Side-chain replacements in a minibinder against a Knr4/Smi1-like protein

The binder covered a largely acidic surface of a Knr4/Smi1-like domain-containing protein from Bacillota. On one side lay an aspartate-rich loop bearing a phenylalanine, and on the other a patch of aromatic and charged residues. All structures and binding effects here are computed estimates that only experiments could confirm.

Target sequence: MYDFEFLNKYVSELNNPQNQDKKHIIYRLEDDVIEAEKRLGEKFPNELREFYLKVGYGFICNFDKTRRNRLMDPHSVADFILGEDDFIDSTIRELYPDNMLVFFEVGEGTYLTLDLEQEQEGGICPVYYFEEKIATSLEEFLKRMDEETDYYIHLNE

Starting binder, 85 residues: SEELKRLRFQLAKKLKGVEFNDKEKIDKILKKIKENPDVEEAFKSPDEAEDAMKVLYQLYSDDPGNREVKKLLVKVISKYIEVTQ

Computed backbone of the complex, before any changes:
Amino acid sequence: MYDFEFLNKYVSELNNPQNQDKKHIIYRLEDDVIEAEKRLGEKFPNELREFYLKVGYGFICNFDKTRRNRLMDPHSVADFILGEDDFIDSTIRELYPDNMLVFFEVGEGTYLTLDLEQEQEGGICPVYYFEEKIATSLEEFLKRMDEETDYYIHLNE
Amino acid sequence: SEELKRLRFQLAKKLKGVEFNDKEKIDKILKKIKENPDVEEAFKSPDEAEDAMKVLYQLYSDDPGNREVKKLLVKVISKYIEVTQ
């Protein structure tokens, strides 16, 4: 069982008065997960799928506008995979092998991925910043981001 | 086309960080979009397309999962590229 409950207060439709830091901004989804999976012919890894179904998509630590830090909606993930994105050309897409599922936009044409070849029980895939593993799961990634804004930046320096 | 995607990306990059907080101007542009089903024809000149791009980019940046805003933004960006080439 995944623990994403700490992000629920950032869901914009809830208008939660306890969300005073505005560190994250989360939007709810409707049928987008199923529709995107139909486009792909495959299901999302279950951890990511449950995040979409129970929480949503949006911005993780975008409050200071330094980075996009966008957890991509299901259709945008499908657009990237299928080469149907209106802004991302093949030179950018080719940076990401087929087994690396692009799911998080850092900004400036840079993305984080889930390594589908390392999927563990529960549909848990490690998170990568290019060739560097930055978390063992989506849950770990989101919790570390919540504790330390952009902790994965400069790891390749 | 791949070249068009690259040009859209570069133009969107120039729009990043541009503040556009004039609610009346935003509402006017959005009303014009609603009144003109062929949005590419509603903003024919570079100046008109540029204002529309700024408004739509800000809405898109606020919620990139809004597919309708993204579609409109792509159309206006593409028109701007066409009329400024």
């Amino acid at each position: 069982m995944y623990d994403f409950e700490f992000l629920n207060k950032y869901v914009s439709e809830l208008n939660n008065p306890q969300n005073q830091d505005k560190k994250h901004i989360i939007y709810r989804l409707e049928d987008d997960v199923i529709e995107a999976e139909k486009r792909l012919g495959e299901k999302f890894p279950n951890e990511l799928r449950e995040f979409y179904l129970k929480v949503g998509y949006g911005f993780i630590c975008n409050f200071d506008k330094t980075r996009r830090n966008r957890l991509m909606d299901p259709h945008s993930v499908a657009d990237f995979i299928l080469g149907e994105d209106d802004f991302i050309d093949s030179t950018i897409r080719e940076l990401y092998p087929d087994n690396m599922l692009v799911f998080f936009e850092v900004g400036e044409g840079t993305y984080l991925t889930l390594d589908l070849e390392q999927e563990q029980e529960g549909g848990i895939c490690p998170v990568y910043y290019f060739e560097e593993k930055i978390a063992t799961s989506l849950e770990e990634f989101l919790k570390r981001m919540d504790e330390e804004t952009d902790y994965y930046i400069h790891l390749n320096e | 086309s791949e070249e068009l995607k690259r040009l859209r990306f570069q133009l969107a990059k120039k729009l990043k960080g541009v503040e556009f907080n004039d609610k009346e101007k935003i509402d006017k542009i959005l009303k014009k979009i609603k009144e003109n089903p062929d949005v590419e024809e509603a903003f024919k000149s570079p100046d008109e397309a540029e204002d529309a791009m700024k408004v739509l980019y800000q809405l898109y940046s606020d919620d990139p999962g809004n597919r309708e805003v993204k579609k409109l933004l792509v159309k206006v960006i593409s028109k701007y590229i066409e009329v400024t080439q």

The binder's first and fourth helices met the target loop from Asp85 to Asp89, while the turn after its third helix lay against target Tyr27, Tyr57 and Phe59. Each trial was made on the running best and compared with it.

Trial 1, I77M, was predicted to bind more tightly and became the running best. Binder Ile77, in helix 4, had packed against target Phe87, and methionine did the same, while binder Lys70 gained contact with target Asp86. The flexible, unbranched side chain may have fitted the ring better.

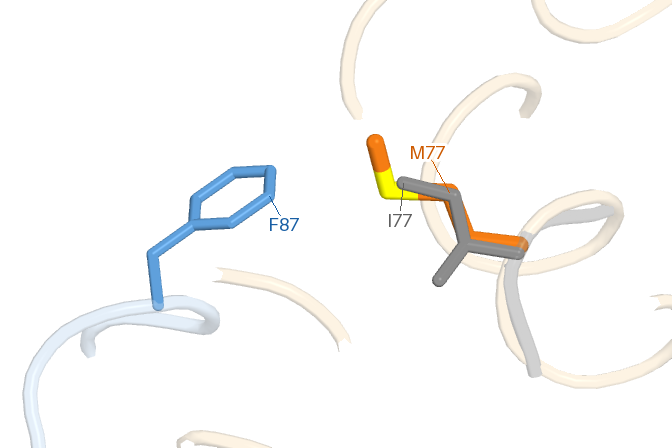
I77M beside target Phe87, with the old side chain in gray, the new one in orange and target residues in blue. Throughout, dashed lines are the polar contacts of just the one model drawn; the text counts only contacts that most of the models share.

In trial 2, K13R+D62E left predicted binding about the same and was not kept. Arginine in helix 1 preserved the lysine's salt bridge to target Glu108, and glutamate in helix 3 preserved the backbone hydrogen bond to target Tyr27. Both replacements conserved charge.

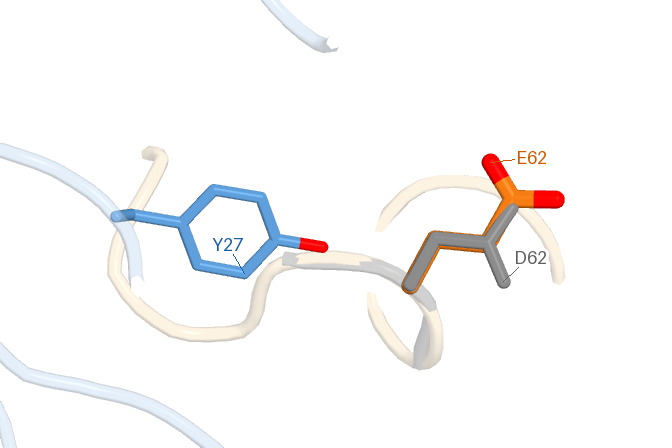
D62E with target Tyr27.

Trial 3, E2Q, underperformed in silico and was discarded. Near the start of helix 1, Glu2 had hydrogen-bonded to the side chain and backbone of target Ser90, despite lying against the like-charged Asp89. Glutamine made no steady target contact, and binder Lys5 lost its packing on target Asp86 and Asp89.

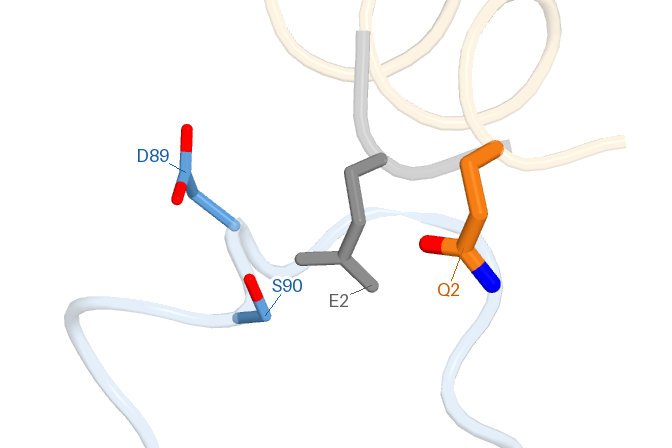
E2Q with target Asp89 and Ser90.

E2K, in trial 4, was predicted to bind more weakly and was also dropped. A positive charge might seem suited to target Asp89, but lysine found no stable partner. Losing the hydrogen bonds to target Ser90 plausibly cost both position 2 variants more than they gained by removing repulsion.

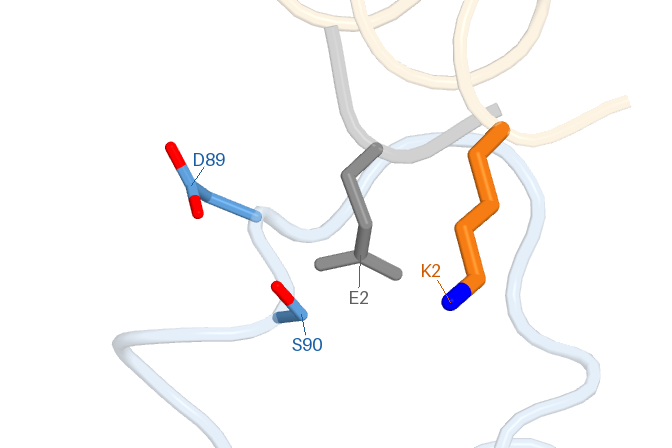
E2K with target Asp89 and Ser90.

Trial 5 introduced L73M, which was predicted to be tolerated, leaving the running best unchanged. Leu73 in helix 4 had only grazed target Phe87, whereas methionine packed against it. Binder Lys70, however, lost its salt bridge to target Asp85 and its contact with Asp86, perhaps offsetting the gain.

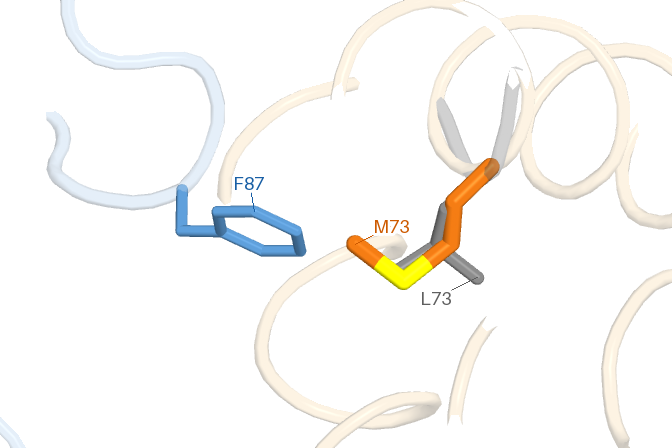
L73M with target Phe87.

D62E alone, in trial 6, made no appreciable difference in silico and was not adopted. The hydrogen bond to target Tyr27 came from the binder's backbone, so a longer side chain could leave it intact.

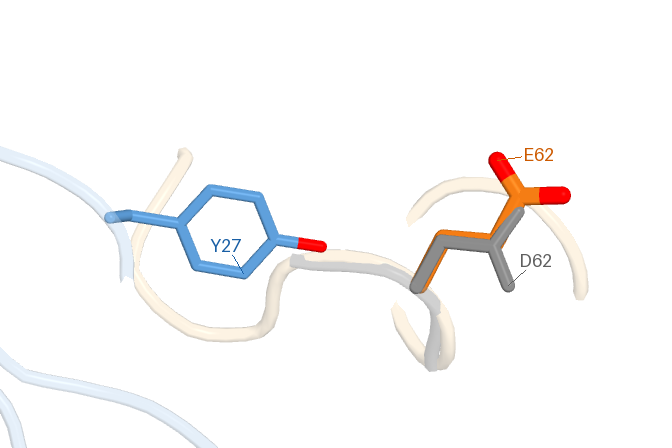
D62E and target Tyr27.

In trial 7, G65S was predicted to be severely damaging and was rejected. Gly65, in the turn between helices 3 and 4, had lightly brushed target Tyr57 and Asp73. Serine packed on both and hydrogen-bonded to Tyr57, but binder Asp63 lost its packing on target Tyr27. The turn may need the small size or backbone freedom of glycine.

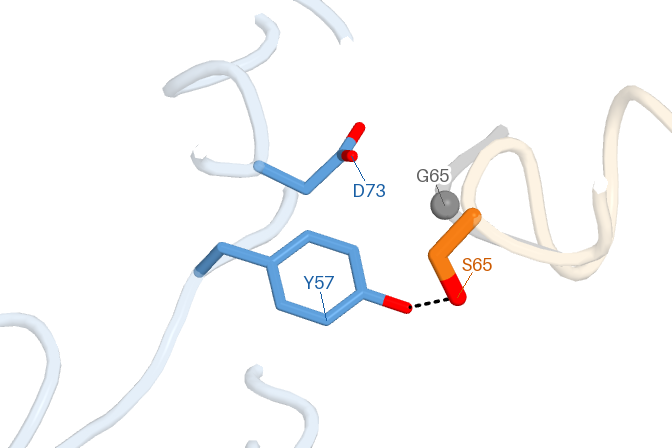
G65S with target Tyr57 and Asp73.

Trial 8, D62N, was predicted to be tolerated, without displacing the running best. The backbone hydrogen bond to target Tyr27 survived, although binder Phe9 lost contact with target Glu108. The negative charge at position 62 appeared dispensable.

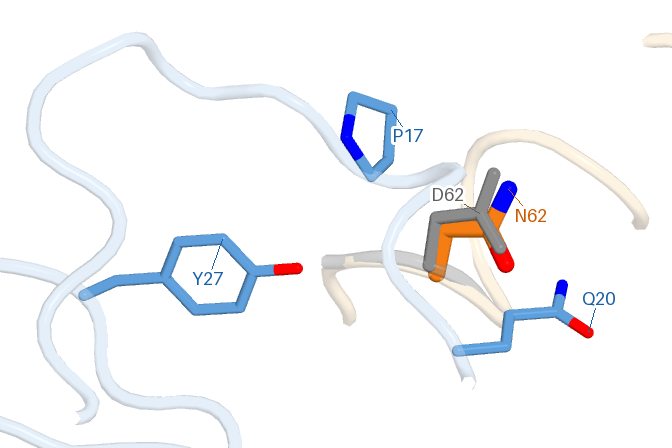
D62N with target Pro17, Gln20 and Tyr27.

F9M+G65M, in trial 9, was predicted to bind far more weakly and was discarded. Phe9 in helix 1 had spread across target Phe87, Ile88, Glu108 and Gly109, while methionine reached only Phe87. Binder Met65 packed on target Asp32, Tyr57 and Asp73 and made a backbone hydrogen bond to Tyr57, but binder Asp63 again lost its packing on target Tyr27. Either replacement could have contributed.

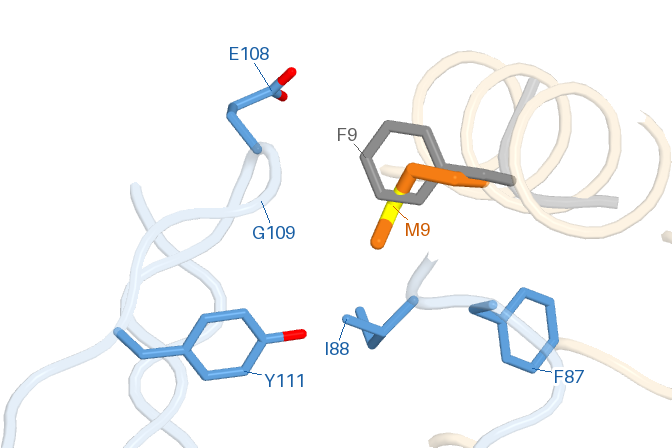
F9M with target Phe87, Ile88, Glu108, Gly109 and Tyr111.

Trial 10 paired K5R+R8F, which underperformed in silico and was set aside. In helix 1, Lys5 had hydrogen-bonded to the backbone of target Gly83 and Asp85, but arginine kept only the packing on Asp86. Phenylalanine at position 8 still lay against target Asp86 and Phe87, yet could not reproduce the hydrogen bond from Arg8 to the Asp86 backbone. These lost bonds may together explain the decline.

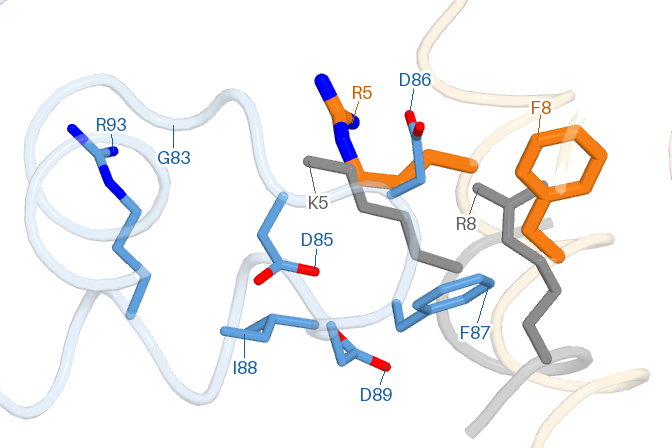
K5R+R8F with target Gly83, Asp85, Asp86, Phe87, Ile88, Asp89 and Arg93.

With G65I in trial 11, the binder was predicted to bind much more weakly, and the running best stood. Isoleucine packed on target Tyr57 and Asp73 and made a backbone hydrogen bond to Tyr57, but its neighbours suffered. Binder Asp63 lost its packing on target Tyr27 and its hydrogen bond to Tyr57, and binder Pro64 came away from target Arg70. As with serine, an added side chain seemed to unseat the turn.

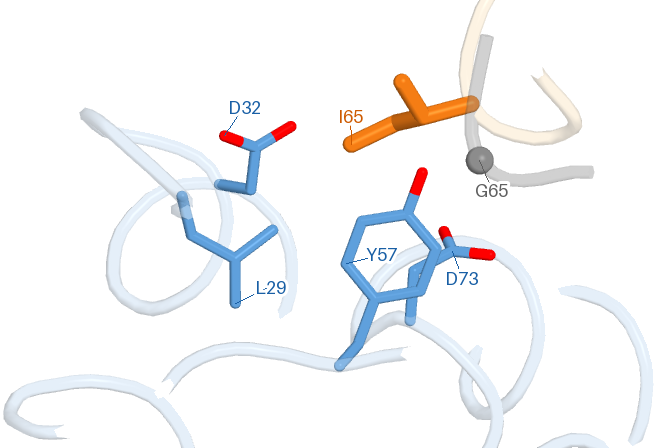
G65I with target Leu29, Asp32, Tyr57 and Asp73.

In trial 12, Y60F+R67K was predicted to be damaging and was not kept. Phenylalanine in helix 3 packed on target Phe87, which Tyr60 had scarcely reached. In helix 4, Arg67 had lain against target His75 and formed a salt bridge with Asp79, while lysine paired with target Glu35 instead. That switch may have mattered, though neither replacement was tested alone.

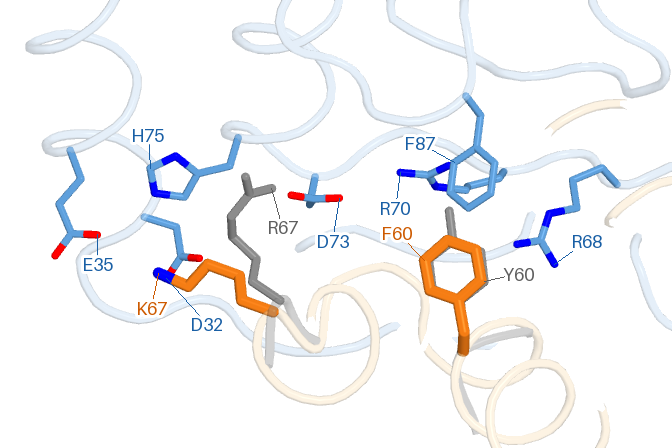
Y60F+R67K with target Asp32, Glu35, Arg68, Arg70, Asp73, His75 and Phe87.

Trial 13, S45N+G65S, underperformed badly in silico and was dropped. Binder loop position 45 had no steady target contact with either side chain. Binder Ser65 reproduced the contact changes of trial 7, where G65S alone had been enough for a large predicted loss.

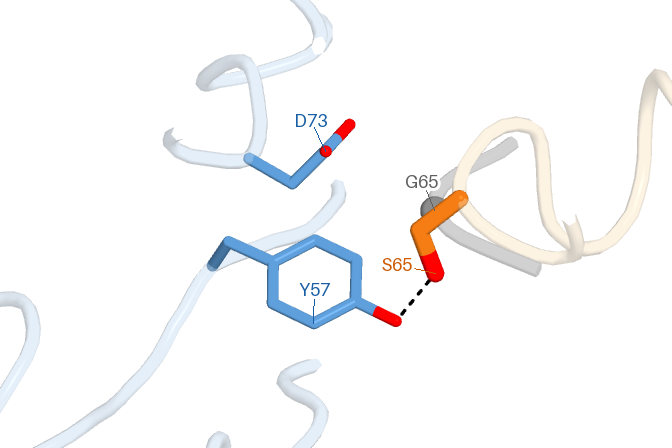
G65S beside target Tyr57 and Asp73.

K5Q+R6N, in trial 14, was predicted to bind more weakly and was rejected. Glutamine at position 5 retained only the hydrogen bond to the backbone of target Asp85. In the running best, binder Arg6 had formed a salt bridge with target Asp89, which asparagine hardly touched. Removing two positive charges from helix 1 probably reduced its attraction to the acidic loop.

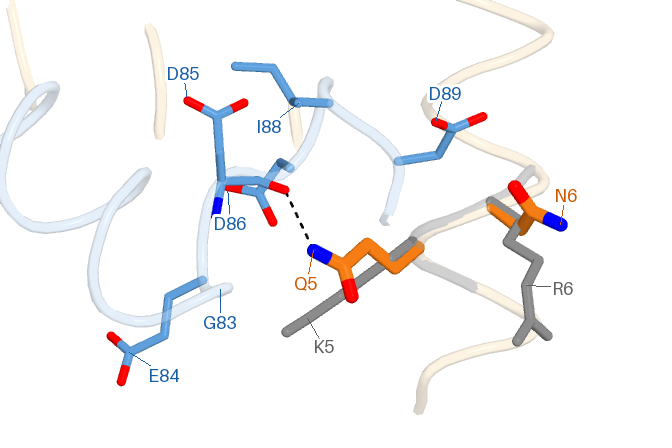
K5Q+R6N with target Gly83, Glu84, Asp85, Asp86, Ile88 and Asp89, the old binder laid onto the new pose.

Trial 15 combined K5L+R67N, was predicted to be highly damaging and was discarded. Leucine packed on target Asp86 but could not donate the hydrogen bonds of Lys5. Asparagine at position 67 stayed against target His75 and hydrogen-bonded to Asp32, but the salt bridge to Asp79 was gone. Both helices thus lost a positive charge facing the target, a likely reason for the decline.

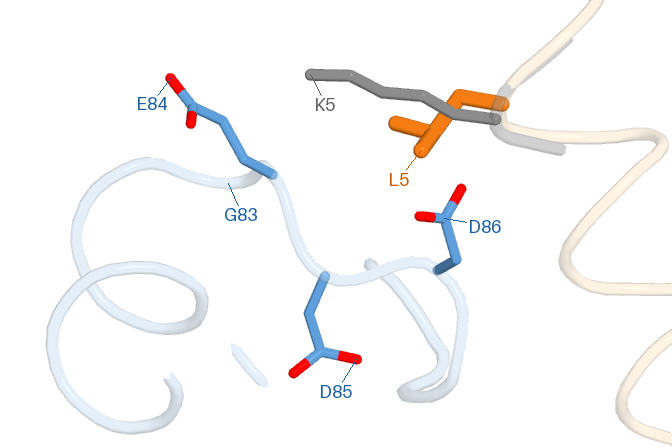
K5L with target Gly83, Glu84, Asp85 and Asp86, the old binder laid onto the new pose.

In trial 16, R8W+N66D outperformed the running best in silico and replaced it. Tryptophan kept the packing of Arg8 on target Asp86 and Phe87 and also its hydrogen bond to the Asp86 backbone. Unlike phenylalanine, it offers a ring NH as a donor. Binder loop residue 66 only brushed target Tyr57 before and after. Binder Phe9, Tyr60 and Ser61 gained contacts with target Asp89, Phe87 and Arg68 respectively, while binder Glu2 left the interface. Tryptophan is a plausible contributor, but the two replacements were not separated.

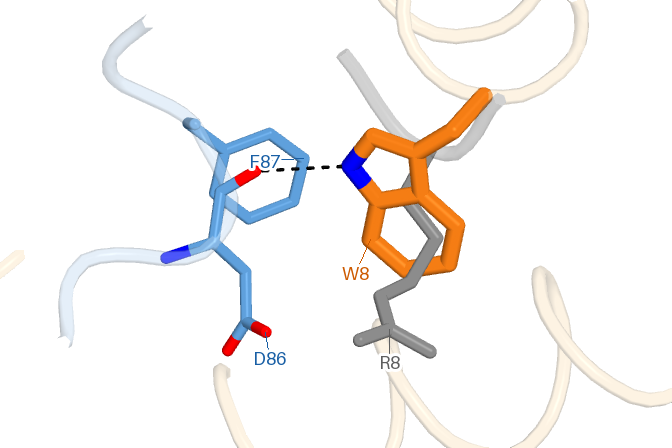
R8W with target Asp86 and Phe87, the old binder laid onto the new pose.

The best design overall carried R8W+N66D+I77M. It was predicted to bind far more tightly than the starting design, with a confidently modelled interface.

Final binder: SEELKRLWFQLAKKLKGVEFNDKEKIDKILKKIKENPDVEEAFKSPDEAEDAMKVLYQLYSDDPGDREVKKLLVKVMSKYIEVTQ

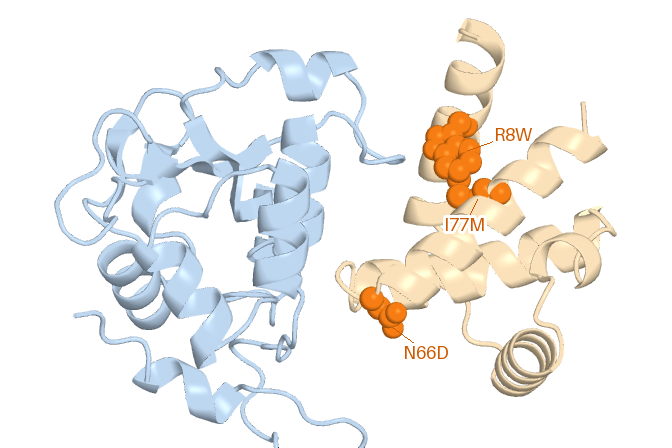
The final complex, with the target in pale blue, the binder in pale orange and side chains that differ from the start as orange spheres.

The predictions favored enclosing target Phe87 with nonpolar surface, supplied by binder Trp8, Phe9, Ala12, Tyr60, Leu73, Val74 and Met77. Position 8 seemed best served by a large side chain that could also donate a hydrogen bond, and position 77 by methionine. Beside this cluster, binder Arg67 and Lys70 paired with target Asp79, and Lys70 also with Asp85. The turn held the second patch through binder Asp63 and Pro64 and appeared to need glycine at 65, whereas position 62 accepted aspartate, glutamate or asparagine.

The predictions argued against adding a side chain at binder position 65, even one that made new contacts. Replacing binder Lys5, Phe9 or Arg67 also accompanied weaker predicted binding, though always alongside another replacement. Glutamine and lysine were disfavored at position 2, but neither Glu2 nor Lys5 held a steady contact in the final model, so their value may depend on how helix 1 sits.